User: The target is a response regulator from Hyphomicrobiales, possibly just one domain of it: MTQSVPLLVVEDEALLLLDVQDGLEGAGYAVLGAASGREALALMDIHLDSIRALVTDIDIGSDSITGWDLAQRAREAKPHLPVIYMTGASADQWTSRGVPHSVLLHKPFASAQLITAVSQLLNSSTDIAAGPGTE

The starting antibody Fv, numbered sequentially along each chain, is: VH: QVQLKQSDAELVKPGASVKISCKASGYSFTLGLSHWVKQKPEQGLDWIGYIFLDDGEAKYNEKFKDKVTLTADKSSSTASMHLNSLTSEDSAVYFCKRRRGGKVYWGQGTTLTVSS VL: DILMTQSHKFMSTSVGDRVSITCKASQDVYIFLAWYQQKPGRSPKVLIYSASKRHTGVPDRFTGSGSGTDFTLTISNVQSEDLTDYFCQQSKNLLMTFGVGTKLELK

This is the structural model for those sequences.
Amino acid sequence: MTQSVPLLVVEDEALLLLDVQDGLEGAGYAVLGAASGREALALMDIHLDSIRALVTDIDIGSDSITGWDLAQRAREAKPHLPVIYMTGASADQWTSRGVPHSVLLHKPFASAQLITAVSQLLNSSTDIAAGPGTE
Amino acid sequence: QVQLKQSDAELVKPGASVKISCKASGYSFTLGLSHWVKQKPEQGLDWIGYIFLDDGEAKYNEKFKDKVTLTADKSSSTASMHLNSLTSEDSAVYFCKRRRGGKVYWGQGTTLTVSS
Amino acid sequence: DILMTQSHKFMSTSVGDRVSITCKASQDVYIFLAWYQQKPGRSPKVLIYSASKRHTGVPDRFTGSGSGTDFTLTISNVQSEDLTDYFCQQSKNLLMTFGVGTKLELK
Repeated sequence: MTQSVPLLVVEDEALLLLDVQDGLEGAGYAVLGAASGREALALMDIHLDSIRALVTDIDIGSDSITGWDLAQRAREAKPHLPVIYMTGASADQWTSRGVPHSVLLHKPFASAQLITAVSQLLNSSTDIAAGPGTE
Repeated sequence: QVQLKQSDAELVKPGASVKISCKASGYSFTLGLSHWVKQKPEQGLDWIGYIFLDDGEAKYNEKFKDKVTLTADKSSSTASMHLNSLTSEDSAVYFCKRRRGGKVYWGQGTTLTVSS
Repeated sequence: DILMTQSHKFMSTSVGDRVSITCKASQDVYIFLAWYQQKPGRSPKVLIYSASKRHTGVPDRFTGSGSGTDFTLTISNVQSEDLTDYFCQQSKNLLMTFGVGTKLELK
């Protein structure tokens, strides 16, 4: 009844995007999939008010827009939006470039890991959504 | 205060081309999109496509890709729609639409009449 | 393309009534559906987004419901200013599509 929580998922590898979407939809989420940074920006332009989390690859192929940029853009409008980064490479930059309270998943990861990360962040964001000064 | 101003109504002959412009005032969009919508009387709305104002990358509804070309001028915050090879089926009101933060802005609409 | 069907082009009602406008998608659009109101000579105005969420400033008498392929806009206690056009739009895909609209008229 309340299972249609909308997520934006950004992944330029088509088969992985389908796998991530299938997993999250199987867990009851409503998924908007983007295969490029520009496509993700277009979906954000339409859906930012409703999106409850961003799941993004850091390196989005040859696009000049990275997962870092997408997360910062989303957080400018929704400062507490849950963010999960996916990476196949070193996570060296995540400490300095990742938005606060984000999660990093190293590829390959199990669908259950992603679903758990999303669920945990959504629960924490609900608690934190009482206000930025509640800490 | 943000306003989207579209170019004036056009009356043109079949076979001609036309340019409909949409200019933002009150601020500039940095990584904004301009969406375009066609409305024929009593036929509802058709989404035409969108264009990024910064680099001019555009996406089109397949039914309009051979009719419409979208362009953008970042410095003037102007998006334009070019329609070619006009027929009476192109007679409609055309709207541009943009979002800034949480607010959606529509242009006033441009009426195109294609008549011999 | 995802076809959006509004089965009634016209609906008659009276002020104070409750009316429901329906919209059907040809494919699952989940909750990614919006309802627009458009008055003559004006640009469209968003009433409902994400199937059921009321846009800022929209009166409580407007309620959206449904998910997947079947959606309903319900107007309770119809007012005279509500006698105008209503469109559904899916936004599941960036190739967004609209219903042809339903005109609400005085009985």

Reply: All structures and effects here come from a structure prediction model, with no binding measurements behind them.

User: What does heavy Y50A do?

Reply: Heavy Tyr50, in CDR-H2, rests against the target's Ala42. The mutation is predicted to weaken binding. Alanine makes no lasting contact, and light Phe32 and Leu94 lose target Val31 and Glu39, respectively. The ring probably fills space that a methyl group cannot. The starting design remains the template.

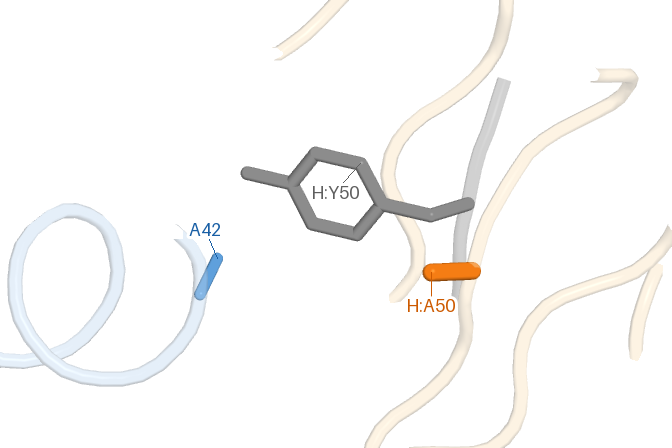
Heavy Y50A beside target Ala42, with the old side chain gray, the new one orange and the target blue. These views use one predicted model apiece and draw its polar contacts as dashes; the text goes by what most predictions agree on, which may be fewer bonds.

User: And heavy F52R + light F32M?

Reply: Heavy Phe52 lies against target Arg38 and Leu41, while light Phe32, in CDR-L1, covers target Pro6, Ala30, Val31, Leu32 and His47. Computed binding drops sharply, and the model cannot place the antibody reliably. Arginine might be repelled by Arg38, and methionine might cover the other patch poorly, but their effects cannot be separated.

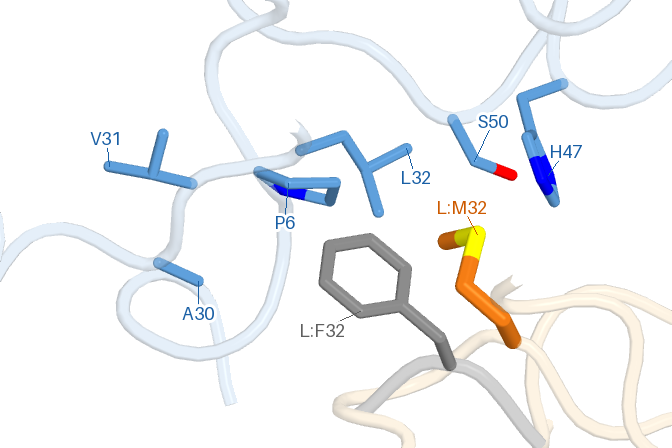
Light F32M with target Pro6, Ala30, Val31, Leu32, His47 and Ser50.

User: What about light M96F?

Reply: Light Met96, in CDR-L3, touches target Ile46. The predicted effect is strongly negative. Phenylalanine still meets Ile46, but heavy His35 no longer does, and heavy Arg99 gains a hydrogen bond to that residue's backbone. A rigid ring may crowd a spot that suits flexible methionine, though these small shifts hardly explain so large a loss.

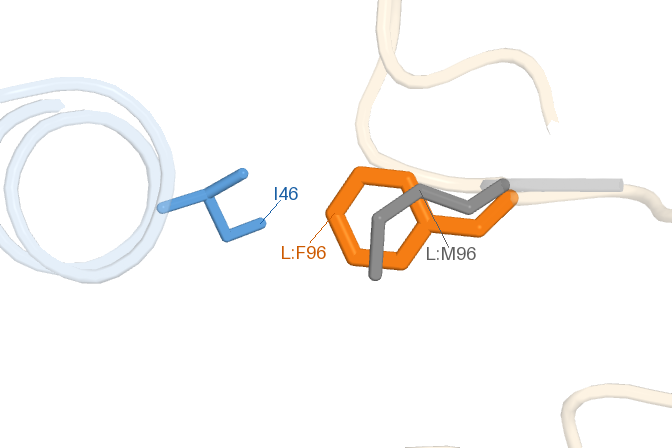
Light M96F next to target Ile46.

User: How does heavy L31W fare?

Reply: Heavy Leu31, in CDR-H1, leans on target Arg73. Computed binding stays about level. Tryptophan reaches target Leu41, Ile65 and Asp69, and its backbone hydrogen-bonds to Arg73. There seems to be room for a large ring, but the wider contact brings no clear benefit, so the template keeps leucine.

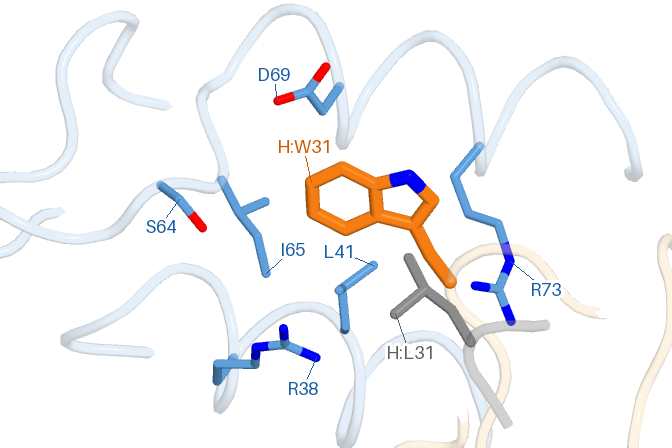
Heavy L31W among target Arg38, Leu41, Ser64, Ile65, Asp69 and Arg73.

User: What happens with heavy D54E + D55W?

Reply: Both CDR-H2 aspartates form salt bridges with target Arg38. By the model, this design is about as likely to bind as the template. Heavy Glu54 finds no stable partner, while heavy Trp55 lies against target Arg38, Leu41 and Ile65. The new packing may offset the lost bridges, or the bridges may be worth little. Neither mutation is kept.

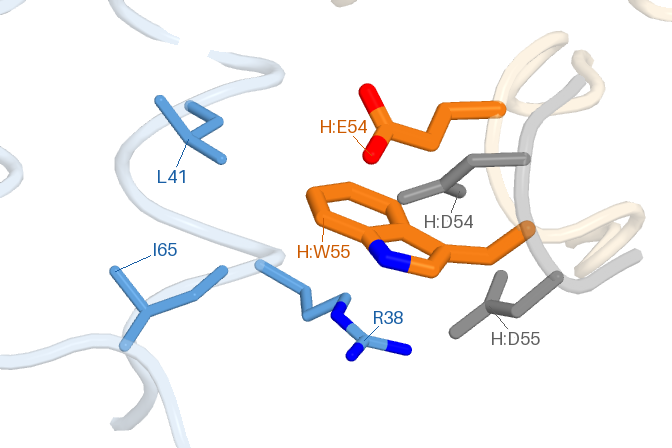
Heavy D54E + D55W near target Arg38, Leu41 and Ile65.

User: Next, heavy L33N + light I31L?

Reply: Heavy Leu33 sits against target Ala42 and Asp45, and light Ile31 against target Ser4, Pro6 and Ala30. The pair is predicted to weaken binding greatly. Heavy Asn33 only grazes Ala42, and light Leu31 retains just Pro6. Despite some new contacts elsewhere, heavy His35 and Tyr50 lose their hold on the target. Polar asparagine may suit this helix face badly, although leucine's different branching could also be responsible.

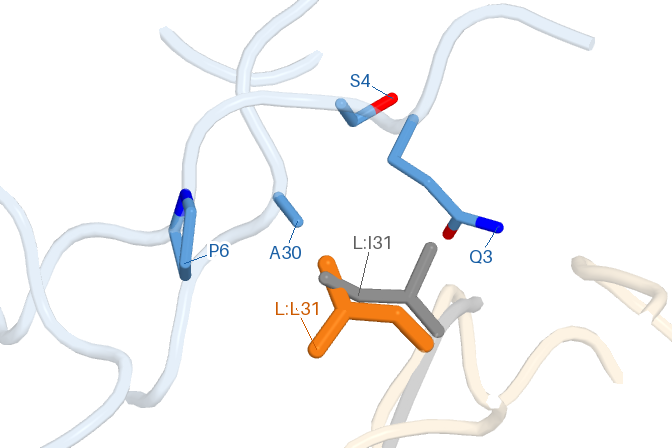
Light I31L with target Gln3, Ser4, Pro6 and Ala30.

User: And heavy D55Y alone?

Reply: This replaces an aspartate that pairs with target Arg38. The predicted effect is neutral. Tyrosine contacts target Arg38 and Ile65 and hydrogen-bonds to target Arg73, while heavy Asp54 loses its own salt bridge. Again, aromatic packing appears able to stand in for charge pairing. The template is unchanged.

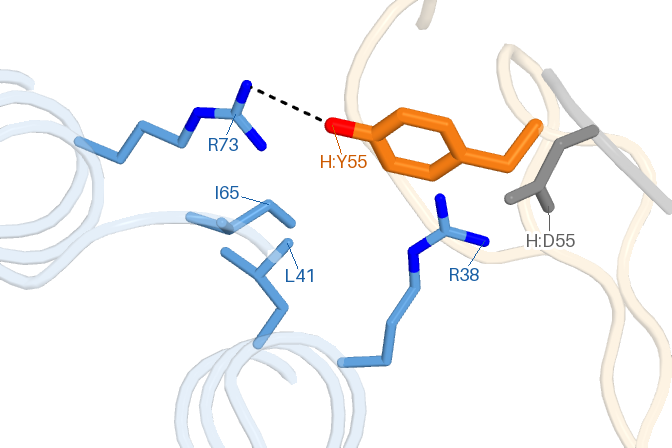
Heavy D55Y with target Arg38, Leu41, Ile65 and Arg73.

User: What comes of heavy F52V + light F32K?

Reply: These are the rings on the target's Arg38 and Leu41 and on its patch around Pro6 and Leu32. The design is far less likely to bind, by the model, and no dependable binding arrangement emerges. Valine may be too short, and lysine brings charge to a largely nonpolar surface. Either or both could cause the loss.

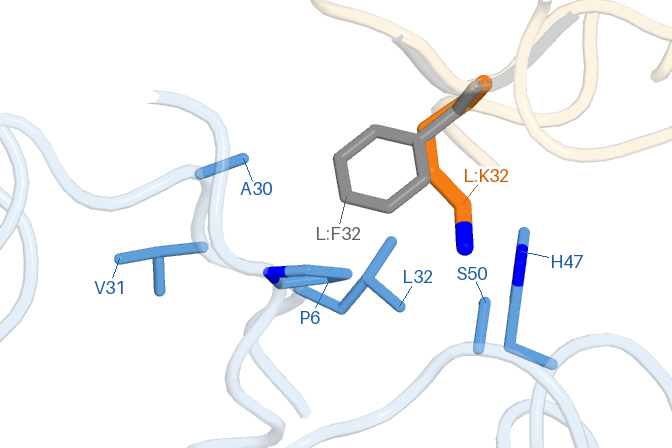
Light F32K overlaid on the template's pose, with target Pro6, Ala30, Val31, Leu32, His47 and Ser50.

User: How about heavy L31Y + L33I?

Reply: Heavy Leu31 touches target Arg73, and heavy Leu33 touches target Ala42 and Asp45. Computed binding goes up, and this design becomes the template. Tyr31 keeps Arg73 and adds target Leu41, while Ile33 preserves leucine's contacts. Light Tyr30 gains target Ala30, but heavy His35 loses its contacts and light Tyr49 leaves target Ser50. A closer fit against the helix is plausible, though neither mutation can be credited alone, and tryptophan showed that a ring at heavy 31 need not help.

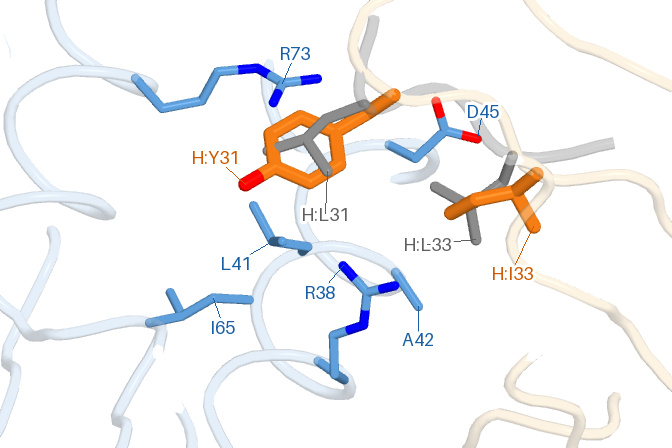
Heavy L31Y + L33I with target Arg38, Leu41, Ala42, Asp45, Ile65 and Arg73.

User: What does heavy G102L do?

Reply: Heavy Gly102, in CDR-H3, has no consistent contact with the target. The mutation is predicted to strengthen binding and joins the template. Leucine reaches target Leu48, Asp49 and Ala77. Heavy Arg99 now touches Leu48 too, and heavy His35 regains target Ile46 and its hydrogen bond to target Asp45. The side chain probably covers nonpolar surface that glycine leaves bare.

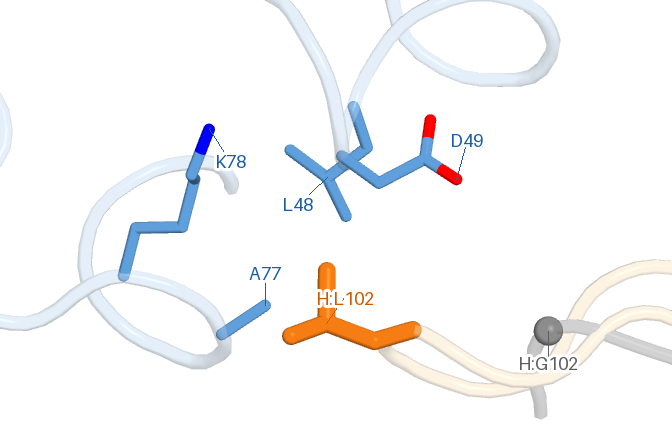
Heavy G102L with target Leu48, Asp49, Ala77 and Lys78.

User: And heavy F52L + light Y30T?

Reply: Heavy Phe52 contacts target Arg38 and Leu41, and light Tyr30 lies against target Glu25 and hydrogen-bonds to it. Computed binding hardly moves, so the template stands. Heavy Leu52 holds the same partners, whereas light Thr30 merely brushes target Ala30. Among other shifts, heavy Asp54 switches from target Arg38 to Arg73. Neither ring looks essential, which hints that light Phe32 may have mattered in the earlier paired losses.

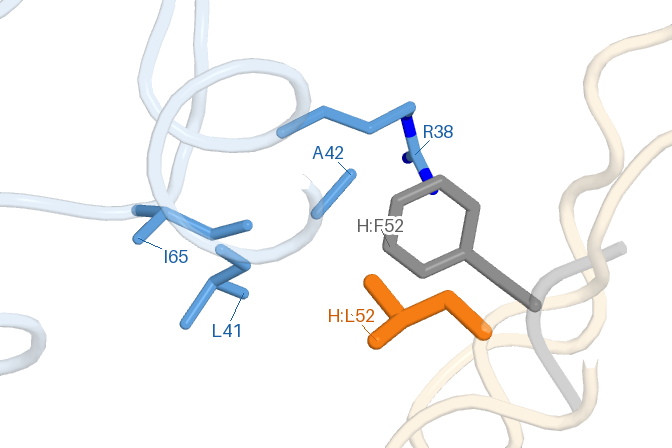
Heavy F52L with target Arg38, Leu41, Ala42 and Ile65.

User: What about light S52D?

Reply: Light Ser52, in CDR-L2, hydrogen-bonds to target Gln3. The mutation is predicted to leave binding much as it is. Aspartate keeps the bond and also rests against Gln3. With a neutral partner, the added charge presumably has little to offer, and serine stays in the template.

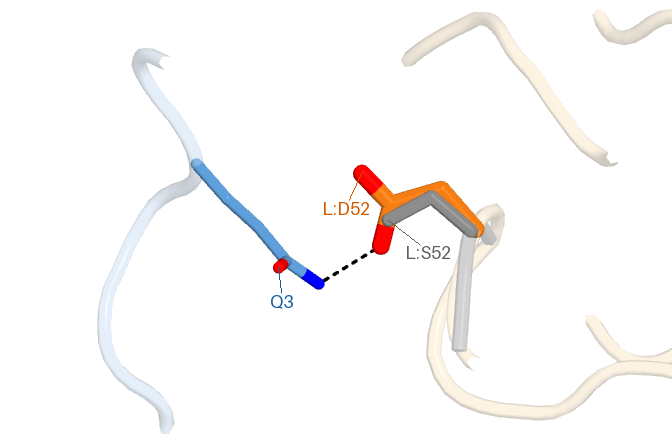
Light S52D beside target Gln3.

User: How does heavy L102M compare?

Reply: Heavy Leu102 touches target Leu48, Asp49 and Ala77. The model finds binding about equally likely. Methionine keeps Leu48 and Asp49 but not Ala77, with minor rearrangements elsewhere. Either hydrophobic side chain seems to cover enough of this patch, and leucine is retained.

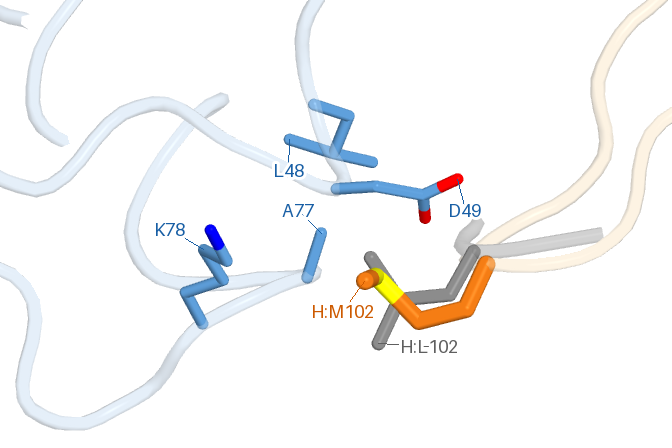
Heavy L102M with target Leu48, Asp49, Ala77 and Lys78.

User: What is the effect of light Y30Q + S52N?

Reply: Light Tyr30 contacts and hydrogen-bonds to target Glu25, and light Ser52 bonds to target Gln3. The predicted effect is positive, making this the new template. Gln30 keeps the Glu25 bond, touches target Ala30 and adds a hydrogen bond to the backbone of target Val31. Asn52 maintains the Gln3 bond. Glutamine's amide, able to donate and accept hydrogen bonds, may suit the target's strand edge, but the two mutations are not tested separately.

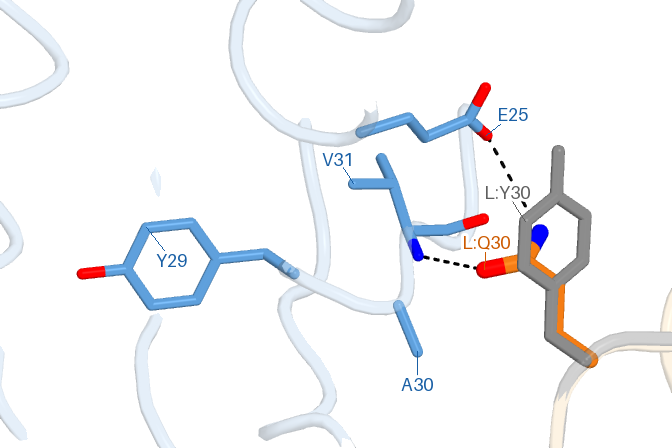
Light Y30Q with target Glu25, Tyr29, Ala30 and Val31.

User: And heavy D54Y + light S91V?

Reply: Heavy Asp54 forms a salt bridge with target Arg38, and the backbone of light Ser91, in CDR-L3, hydrogen-bonds to target His47. Computed binding is essentially unchanged. Heavy Tyr54 makes no persistent contact, though heavy Glu57 now touches Arg38. Light Val91 preserves the bond, presumably because it comes from the backbone, and adds packing against target Ile46 and His47. Neither mutation is carried forward.

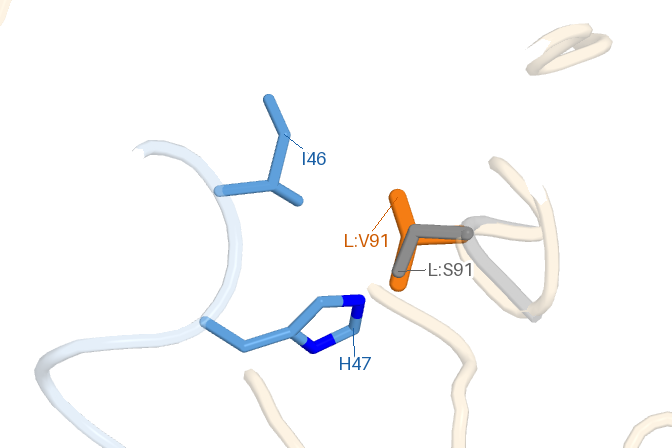
Light S91V with target Ile46 and His47.

User: Which design is best overall, and what does this target want?

Reply: The best carries heavy L31Y + L33I + G102L and light Y30Q + S52N. It has a confidently modelled interface and is far more likely to bind than the starting design, by the model: VH: QVQLKQSDAELVKPGASVKISCKASGYSFTYGISHWVKQKPEQGLDWIGYIFLDDGEAKYNEKFKDKVTLTADKSSSTASMHLNSLTSEDSAVYFCKRRRGLKVYWGQGTTLTVSS VL: DILMTQSHKFMSTSVGDRVSITCKASQDVQIFLAWYQQKPGRSPKVLIYSANKRHTGVPDRFTGSGSGTDFTLTISNVQSEDLTDYFCQQSKNLLMTFGVGTKLELK

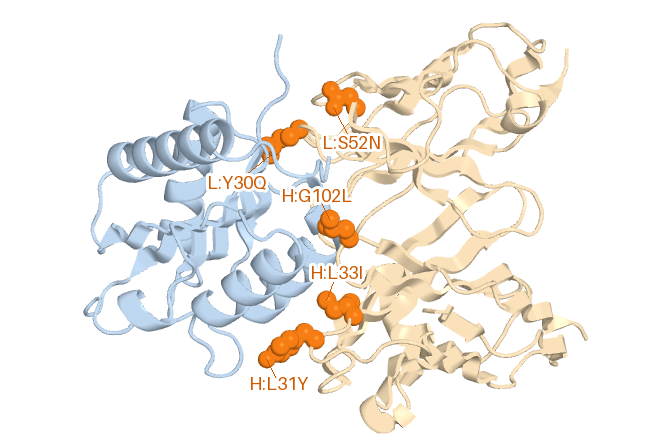
The whole final complex, target pale blue and binder pale orange, with side chains that differ from the start as orange spheres.

The predictions favor close, mostly nonpolar packing along the target's helical stretch from Arg38 to Ser50. That means tyrosine at heavy 50 and isoleucine at heavy 33 over Ala42, methionine at light 96 on Ile46, and leucine or methionine at heavy 102 on Leu48. Heavy 52 accepts phenylalanine or leucine, and heavy Tyr31, adopted together with Ile33, meets target Arg73. Heavy His35 and Arg99 supply polar links to target Asp45 and Asp49, though neither is varied.

On the neighboring strand, the predictions favor keeping light Phe32 and Ile31, with glutamine at light 30 bonding to target Glu25 and Val31, and a small polar residue at light 52 for target Gln3. Heavy 54 and 55 appear tolerant, as their salt bridges can be traded away with little computed effect.

The clearest things to avoid are alanine at heavy 50 and phenylalanine at light 96. Replacing light Phe32 alongside heavy Phe52, or combining heavy Asn33 with light Leu31, also brings large predicted losses. Extra contacts alone are no assurance of better computed binding.